# Nanobody substitutions against the DAC domain of DisA

The surface covered by this nanobody was a loop rich in glycine and hydrophobic residues, bordered by short stretches of strand and a helix bearing both charged and nonpolar side chains. It belonged to the DAC domain of the DNA integrity scanning protein DisA from Thermotoga petrophila. All structures and binding changes described here were computed, and none was measured.

Target sequence: PQELIEKIKLISPGTELRKALDDIINANFGALIFLVDDPKKYEDIIQGGFWLDTDFSAEKLYELSKMDGAIVLSEDITKIYYANVHLVPDPTIPTGETGTRHRTAERLAKQTGKVVIAVSRRRNIISLYYKNYKYVVNQVD

Starting nanobody: QLQLVESGGGLVQAGGSMRLSCAASRNIAESVMGWHRQAPGKQRELVAKIAMDFIDYADSVKGRFTISRDNTKNTVYLQMNSLKVEDTAVYYCAAIERGSPEPYWGQGTQVTVSS

Backbone model:
């Protein structure tokens, strides 16, 4: 579908977001990243952590991924809204994933219709969830 | 309740320097600390903030203003150099504590830059 293709471009090689994701994998970290248009709409899902509202950079995203929890970005990848947060999707939403991070990402994407990205440190993969879609990027090494 | 008290404002000539201080009533090491300003007839705008180890500045003050903090004194500072008349405003200290996006505000300190 065309709308999924547009979302996949956010993590295309050469983008600043992809640079950070690759760095996270290479450092053997995981990540859970929630992209939103207006973070105020999702305050009931976003718990704890830090409200940063700082300008985006790949270097900042990498450093923040070292903390537990999730990171919330603007959809245009210009702002980092939150870090170190607990994302609480509706637990009744079905998921085919087995790991907690990826189960959360799938549920949240279905619930909100927004892009959620999960990075698996064990499998060296980036998973992008959007609505009922999933797209997987395998790292070359 | 977290209390923030600004000081250091006053009258200064254009081209001059001034340092603002903001004393917090409790530990600020895990808080996002910032300075905002409001000129007459304008909306309050961010001037500078420290979010963890990251510092953000408004474009209009980059290279002239420096934000810093001393966690042992629970104090944040704004060093303002090369002041311009358009920097005239009430300057407010803000803090956002971990776990909530809602800011605490100080009462403000007036900075007036004369030509």
């Amino acid at each position: 579908p065309q709308e999924l293709i547009e979302k996949i471009k956010l993590i295309s090689p050469g983008t600043e977001l992809r640079k950070a994701l690759d760095d996270i994998i290479n450092a053997n970290f995981g990540a859970l990243i929630f992209l939103v248009d207006d973070p105020k709409k999702y305050e009931d899902i976003i718990q704890g952590g830090f409200w940063l509202d700082t300008d985006f950079s790949a270097e900042k995203l990498y450093e923040l991924s070292k903390m537990d929890g999730a990171i919330v970005l603007s959809e245009d990848i210009t702002k980092i809204y939150y870090a170190n947060v607990h994302l609480v999707p509706d637990p009744t939403i079905p998921t085919g994933e087995t790991g907690t991070r990826h189960r959360t990402a799938e549920r949240l994407a279905k619930q909100t219709g927004k892009v959620v990205i999960a990075v698996s440190r064990r499998r060296n993969i980036i998973s992008l969830y959007y609505k009922n879609y999933k797209y997987v990027v395998n790292q070359v090494d | 309740q977290l209390q923030l008290v600004e000081s250091g404002g006053g009258l200064v000539q254009a081209g001059g320097s001034m340092r603002l201080s903001c004393a917090a009533s409790r530990n600020i090491a895990e808080s996002v600390m910032g300075w905002h300003r409001q000129a007459p007839g304008k909306q309050r705008e961010l001037v500078a903030k420290i979010a963890m180890d990251f510092i953000d500045y408004a474009d209009s003050v980059k290279g002239r203003f420096t934000i810093s903090r001393d966690n042992t004194k629970n104090t944040v500072y704004l060093q303002m150099n090369s002041l311009k008349v358009e920097d005239t405003a009430v300057y407010y200290c803000a803090a956002i504590e971990r776990g909530s996006p809602e800011p605490y505000w100080g009462q403000g300190t007036q900075v007036t830059v004369s030509s």

Numbering runs sequentially along each chain, without an antibody scheme. Initially, CDR2 lay against target L52 to T54 and the helix around K60 and L64, while CDR3 covered target G49 to W51 and N84. Each variant was made from and compared with the baseline, the best design up to that point.

## 1. K49H, F54E, G99Y

Together, K49H, F54E and G99Y were predicted to impair binding severely and were discarded. Binder K49 had hydrogen-bonded to the backbone of target L52 and D53, F54 had rested on target K60 and L64, and G99 had shared a backbone hydrogen bond with target G49. The variant could not be placed reliably, and no one substitution could be blamed.

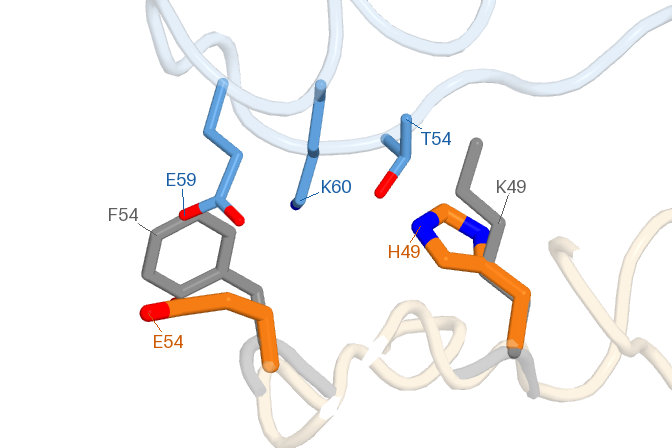
F54E and K49H near target T54, E59 and K60, with the old binder laid onto the new pose, old side chains gray, new ones orange and target residues blue. Throughout, dashed lines are the polar contacts of just the one model drawn; only those that persist from model to model count as bonds in the text.

## 2. A51W, D56Q, I96F

The variant carrying A51W, D56Q and I96F was far inferior by the score, so the starting design remained the baseline. Binder A51 had touched target L52, D56 had bonded to target T54 and K60, and I96 had leaned on target W51.

The nanobody now sat differently: the new tryptophan reached target L52, T54, K60 and L64, the glutamine lay on G49 and F50, and the phenylalanine met K66. Added bulk, the lost salt bridge to K60, or both may have displaced it.

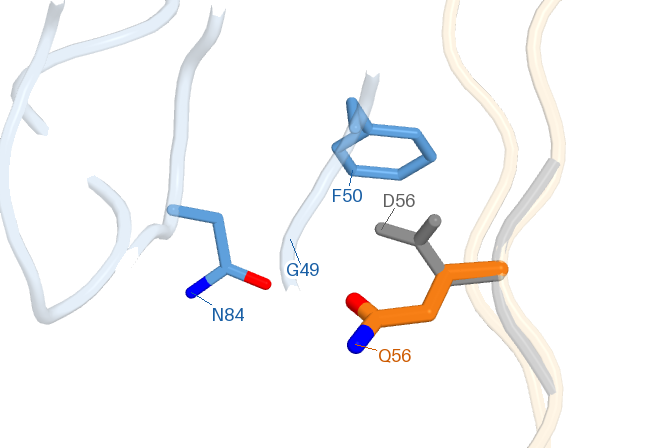
D56Q with target G49, F50 and N84, the old binder overlaid on the new pose.

## 3. D56W, I96W, G99Y

Introducing D56W, I96W and G99Y was predicted to diminish binding greatly, and none was kept. Large aromatics replaced the residues that had engaged target T54 and K60, W51, and G49, respectively. No dependable pose emerged to show what the new rings did.

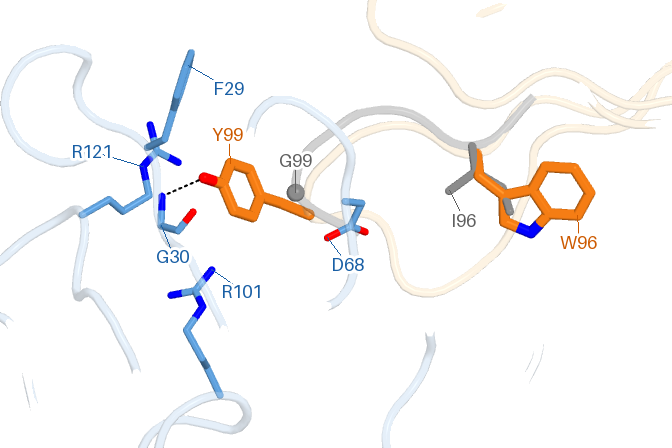
G99Y and I96W with target F29, G30, D68, R101 and R121, the old binder overlaid on the new pose.

## 4. D56H

D56H alone was predicted to impair binding sharply, leaving the baseline unchanged. The aspartate had formed a hydrogen bond with target T54 and a salt bridge with target K60, despite the nearby negative charge of target D55. The variant's placement was uncertain, but histidine cannot offer lysine a negative partner, which probably mattered.

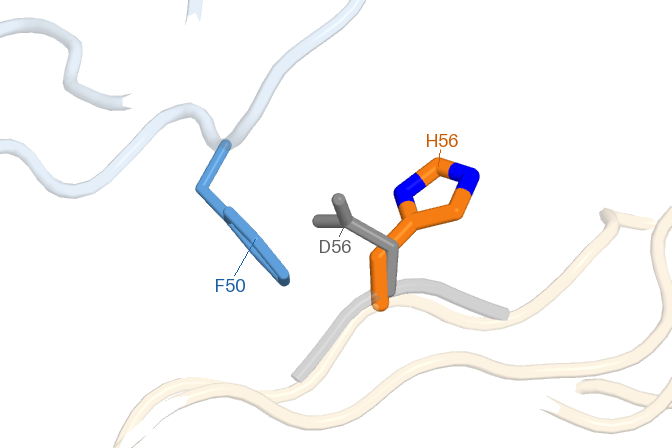
D56H with target F50, the old binder overlaid on the new pose.

## 5. M52Q, R98P, E102T

With M52Q, R98P and E102T, the nanobody was far inferior by the score, and the set was dropped. Binder M52 had contacted target L52, L64 and M67, while R98 had lain along target G49 and F50 and hydrogen-bonded to N84. Binder E102 had no lasting contact. No trustworthy arrangement was found, though proline could plausibly have both removed the arginine's interactions and bent CDR3.

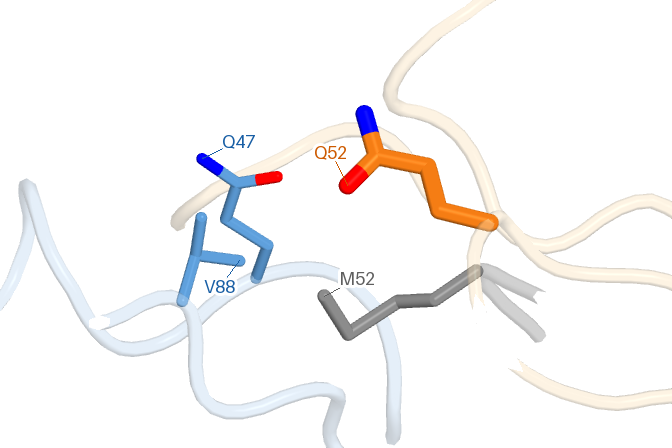
M52Q with target Q47 and V88, the old binder overlaid on the new pose.

## 6. A51V, P101R

The pair A51V and P101R was predicted to boost binding and entered the baseline. Valine kept alanine's contact with target L52 and added T54. Where proline had rested on target W51, arginine hydrogen-bonded to the backbone of target G48 and lay against Y82.

Binder M52 traded target L52 and L64 for F50, and binder I96 loosened from target W51. The longer reach of the new side chains may have outweighed those losses, but their contributions were not separated.

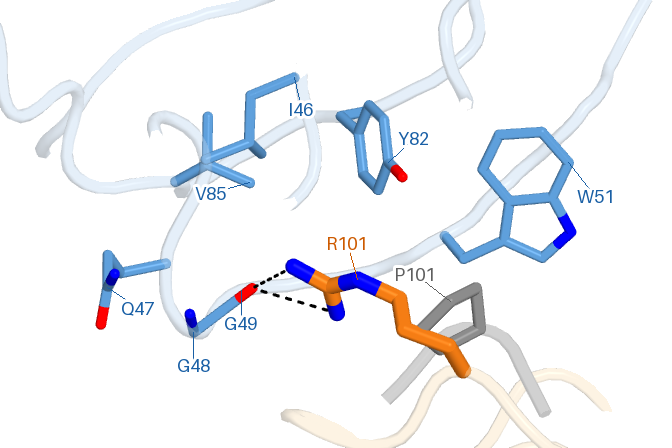
P101R among target I46, Q47, G48, G49, W51, Y82 and V85.

## 7. K49R, I96M, S100Y

Combining K49R, I96M and S100Y was predicted to diminish binding, so the baseline stood. Lysine had bonded to the backbone of both target L52 and D53, whereas arginine engaged only L52. Position 96 went from grazing target W51 to grazing F50, and position 100 lost its faint contact with W51. Binder V51 also slid from target L52 and T54 to L64 and M67, suggesting a disturbed CDR2 fit.

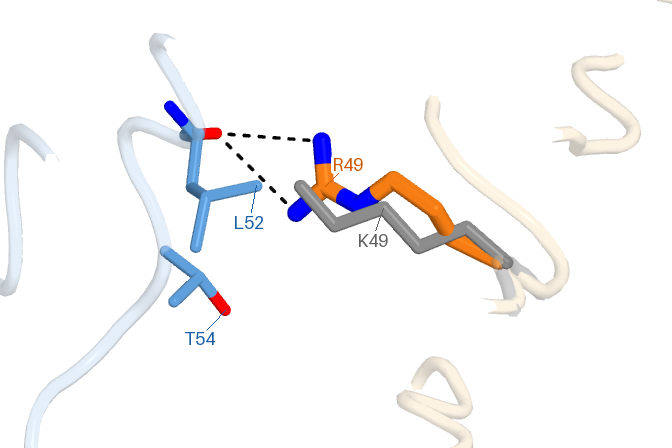
K49R with target L52 and T54, the old binder overlaid on the new pose.

## 8. E30N, S31A, M33I

The CDR1 substitutions E30N, S31A and M33I were superior by the score and were all carried forward. Position 30 lay against target F50 before and after, A31 newly brushed that ring, and position 33 made no stable target contact in either form. A less polar CDR1 might suit the phenylalanine, but the contacts changed too little to explain the gain.

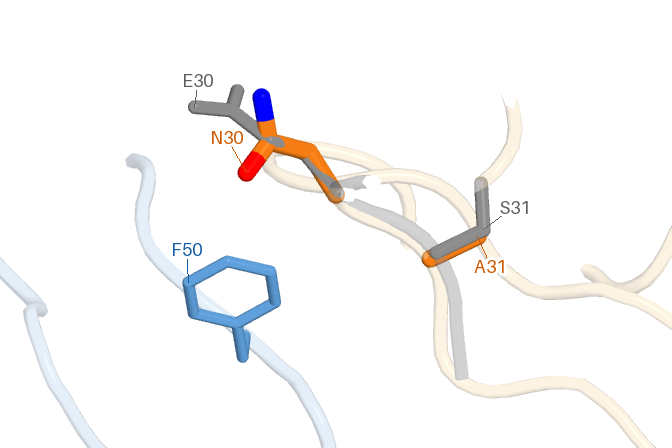
E30N and S31A beside target F50.

## 9. A31W, V32F, R101F

A31W, V32F and R101F were predicted to impair binding heavily and were not retained. Binder A31 had skimmed target F50, V32 had touched target L52, and binder R101 had engaged target G48 and Y82. Crowding in CDR1 or loss of the arginine's hydrogen bond could have been responsible, although the pose was too uncertain to tell.

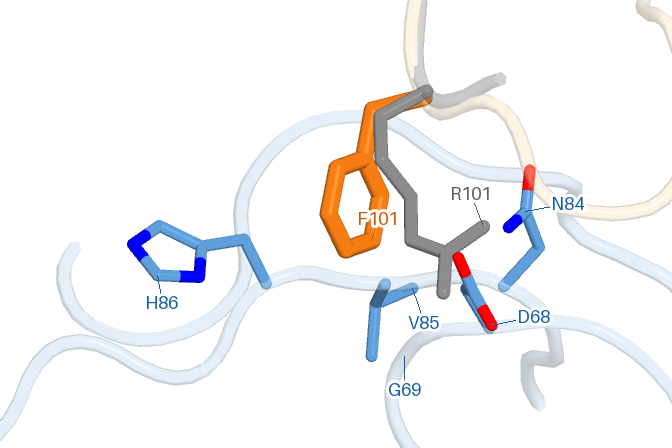
Binder R101F with target D68, G69, N84, V85 and H86, the old binder overlaid on the new pose.

## 10. D56R, R98A

Pairing D56R with R98A gave a variant far inferior by the score, and it was set aside. The first put a positive charge where aspartate had paired with target K60. The second removed the side chain that had spanned target G49, F50 and N84. Either could have been costly, and the model settled on no convincing placement.

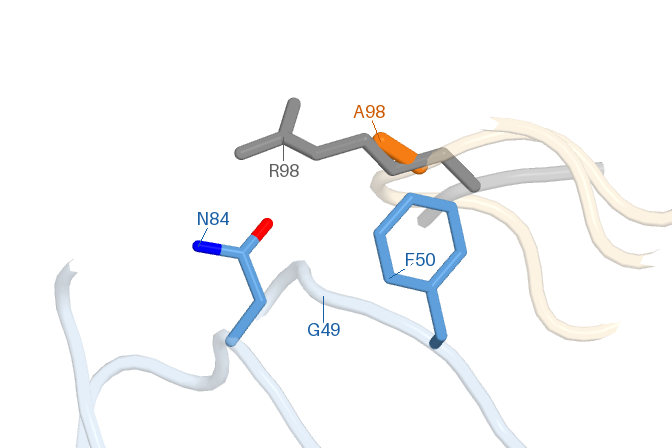
R98A beside target G49, F50 and N84.

## 11. F54Q

On its own, F54Q was predicted to diminish binding greatly, so phenylalanine stayed. In the baseline, its ring had lain against target E59, K60 and E63. These charged residues have nonpolar stems, which a broad ring probably covered better than glutamine could. The variant's own contacts could not be established.

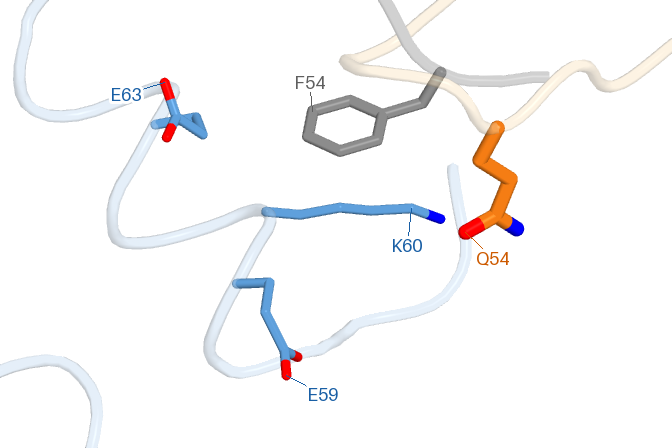
F54Q beside target E59, K60 and E63.

## 12. G99H

G99H was predicted to leave binding essentially unchanged and was not adopted. Histidine preserved the backbone-to-backbone hydrogen bond with target G49, added another bond to that backbone and touched G48. The extra contacts brought no evident benefit, but they showed that the position could accommodate a side chain.

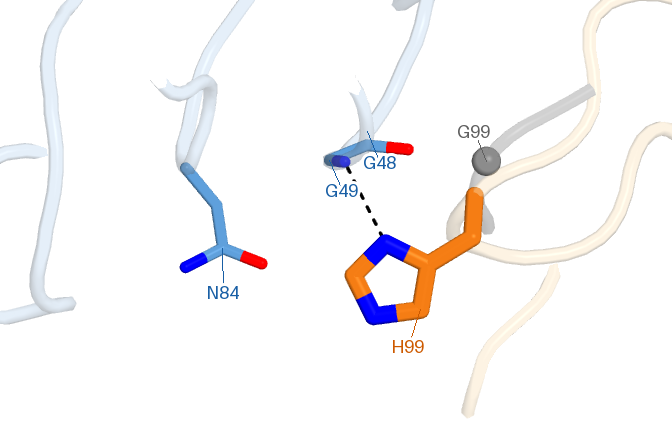
G99H beside target G48, G49 and N84.

## 13. K49N, M52L

K49N with M52L was predicted to impair binding severely, and the baseline held. The nanobody adopted another pose, in which asparagine bonded to the backbone of target L52 but not D53. Binder position 52 left target F50, L52 and L64 for E59 and E63. Shortening the lysine may have loosened an anchor, though the leucine could also have driven the shift.

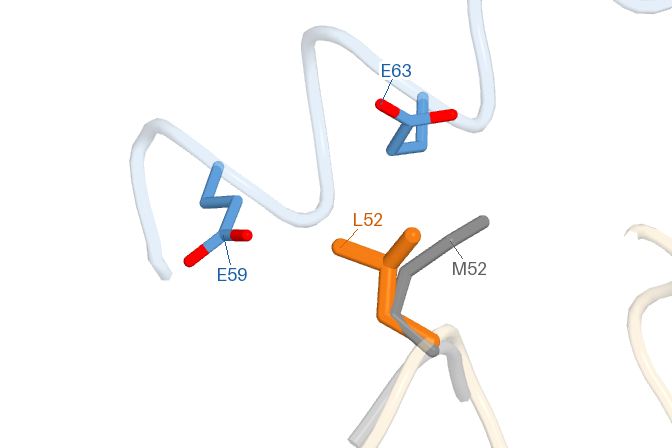
M52L with target E59 and E63, the old binder overlaid on the new pose.

## 14. M52E

The single substitution M52E was predicted to improve binding and joined the baseline. Methionine had contacted target F50, L52 and L64, whereas glutamate lay against F50 and M67. Its methylene groups may have supplied the packing while its charged tip stayed solvated. It gained no salt bridge, and the contacts did not clearly account for the improvement.

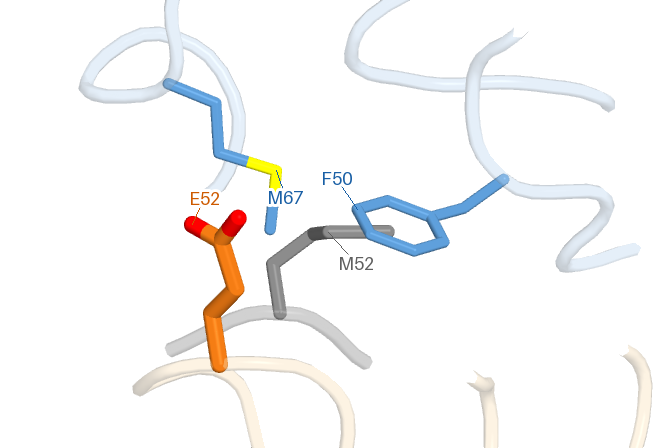
M52E with target F50 and M67, the old binder overlaid on the new pose.

## 15. E102T

E102T was about level by the score and was left out. Neither side chain made lasting contact with the target, although binder V51 picked up target M67. This suggested that the predicted loss in variant 5 had come from M52Q or R98P, albeit on an earlier baseline.

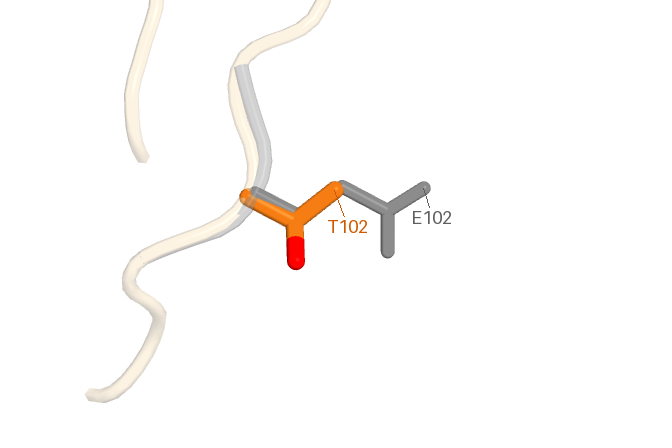
E102T, with no target residue near enough to be drawn.

## The resulting design

The best design overall was variant 14, which carried E30N, S31A, M33I, A51V, M52E and P101R. It was far superior to the starting nanobody by the score, and its interface was modelled with confidence.

Final sequence: QLQLVESGGGLVQAGGSMRLSCAASRNIANAVIGWHRQAPGKQRELVAKIVEDFIDYADSVKGRFTISRDNTKNTVYLQMNSLKVEDTAVYYCAAIERGSREPYWGQGTQVTVSS

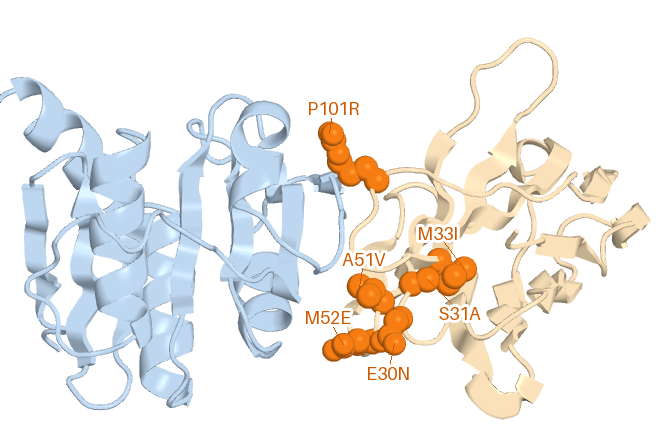
The final complex, with the target pale blue, the binder pale orange and the side chains that differ from the start as orange spheres.

In this complex, binder V32, V51, E52 and R98 gathered around target F50, while I96 touched target W51. Binder R101 lay against target K40, W51 and Y82 and formed a salt bridge with E43, despite the positive charge of K40 close by.

## What the predictions favored

The clearest preferences, each supported by a single substitution, were in CDR2: phenylalanine at 54 against the target helix, and aspartate at 56 to engage target T54 and K60. Glutamate was also preferred to methionine at binder position 52.

Grouped substitutions gave weaker support for binder K49 reaching the target backbone, R98 spanning target G49, F50 and N84, and V51 together with R101. They also favored N30, A31 and I33 as a set in CDR1. Binder position 99 tolerated histidine with its backbone bond intact, and 102 tolerated threonine.

The predictions argued against removing the negative charge at binder position 56, swapping the ring at 54 for a polar side chain, or adding several large aromatics at once. They favored keeping the polar anchors and surrounding target F50 with side chains that touched it without crowding.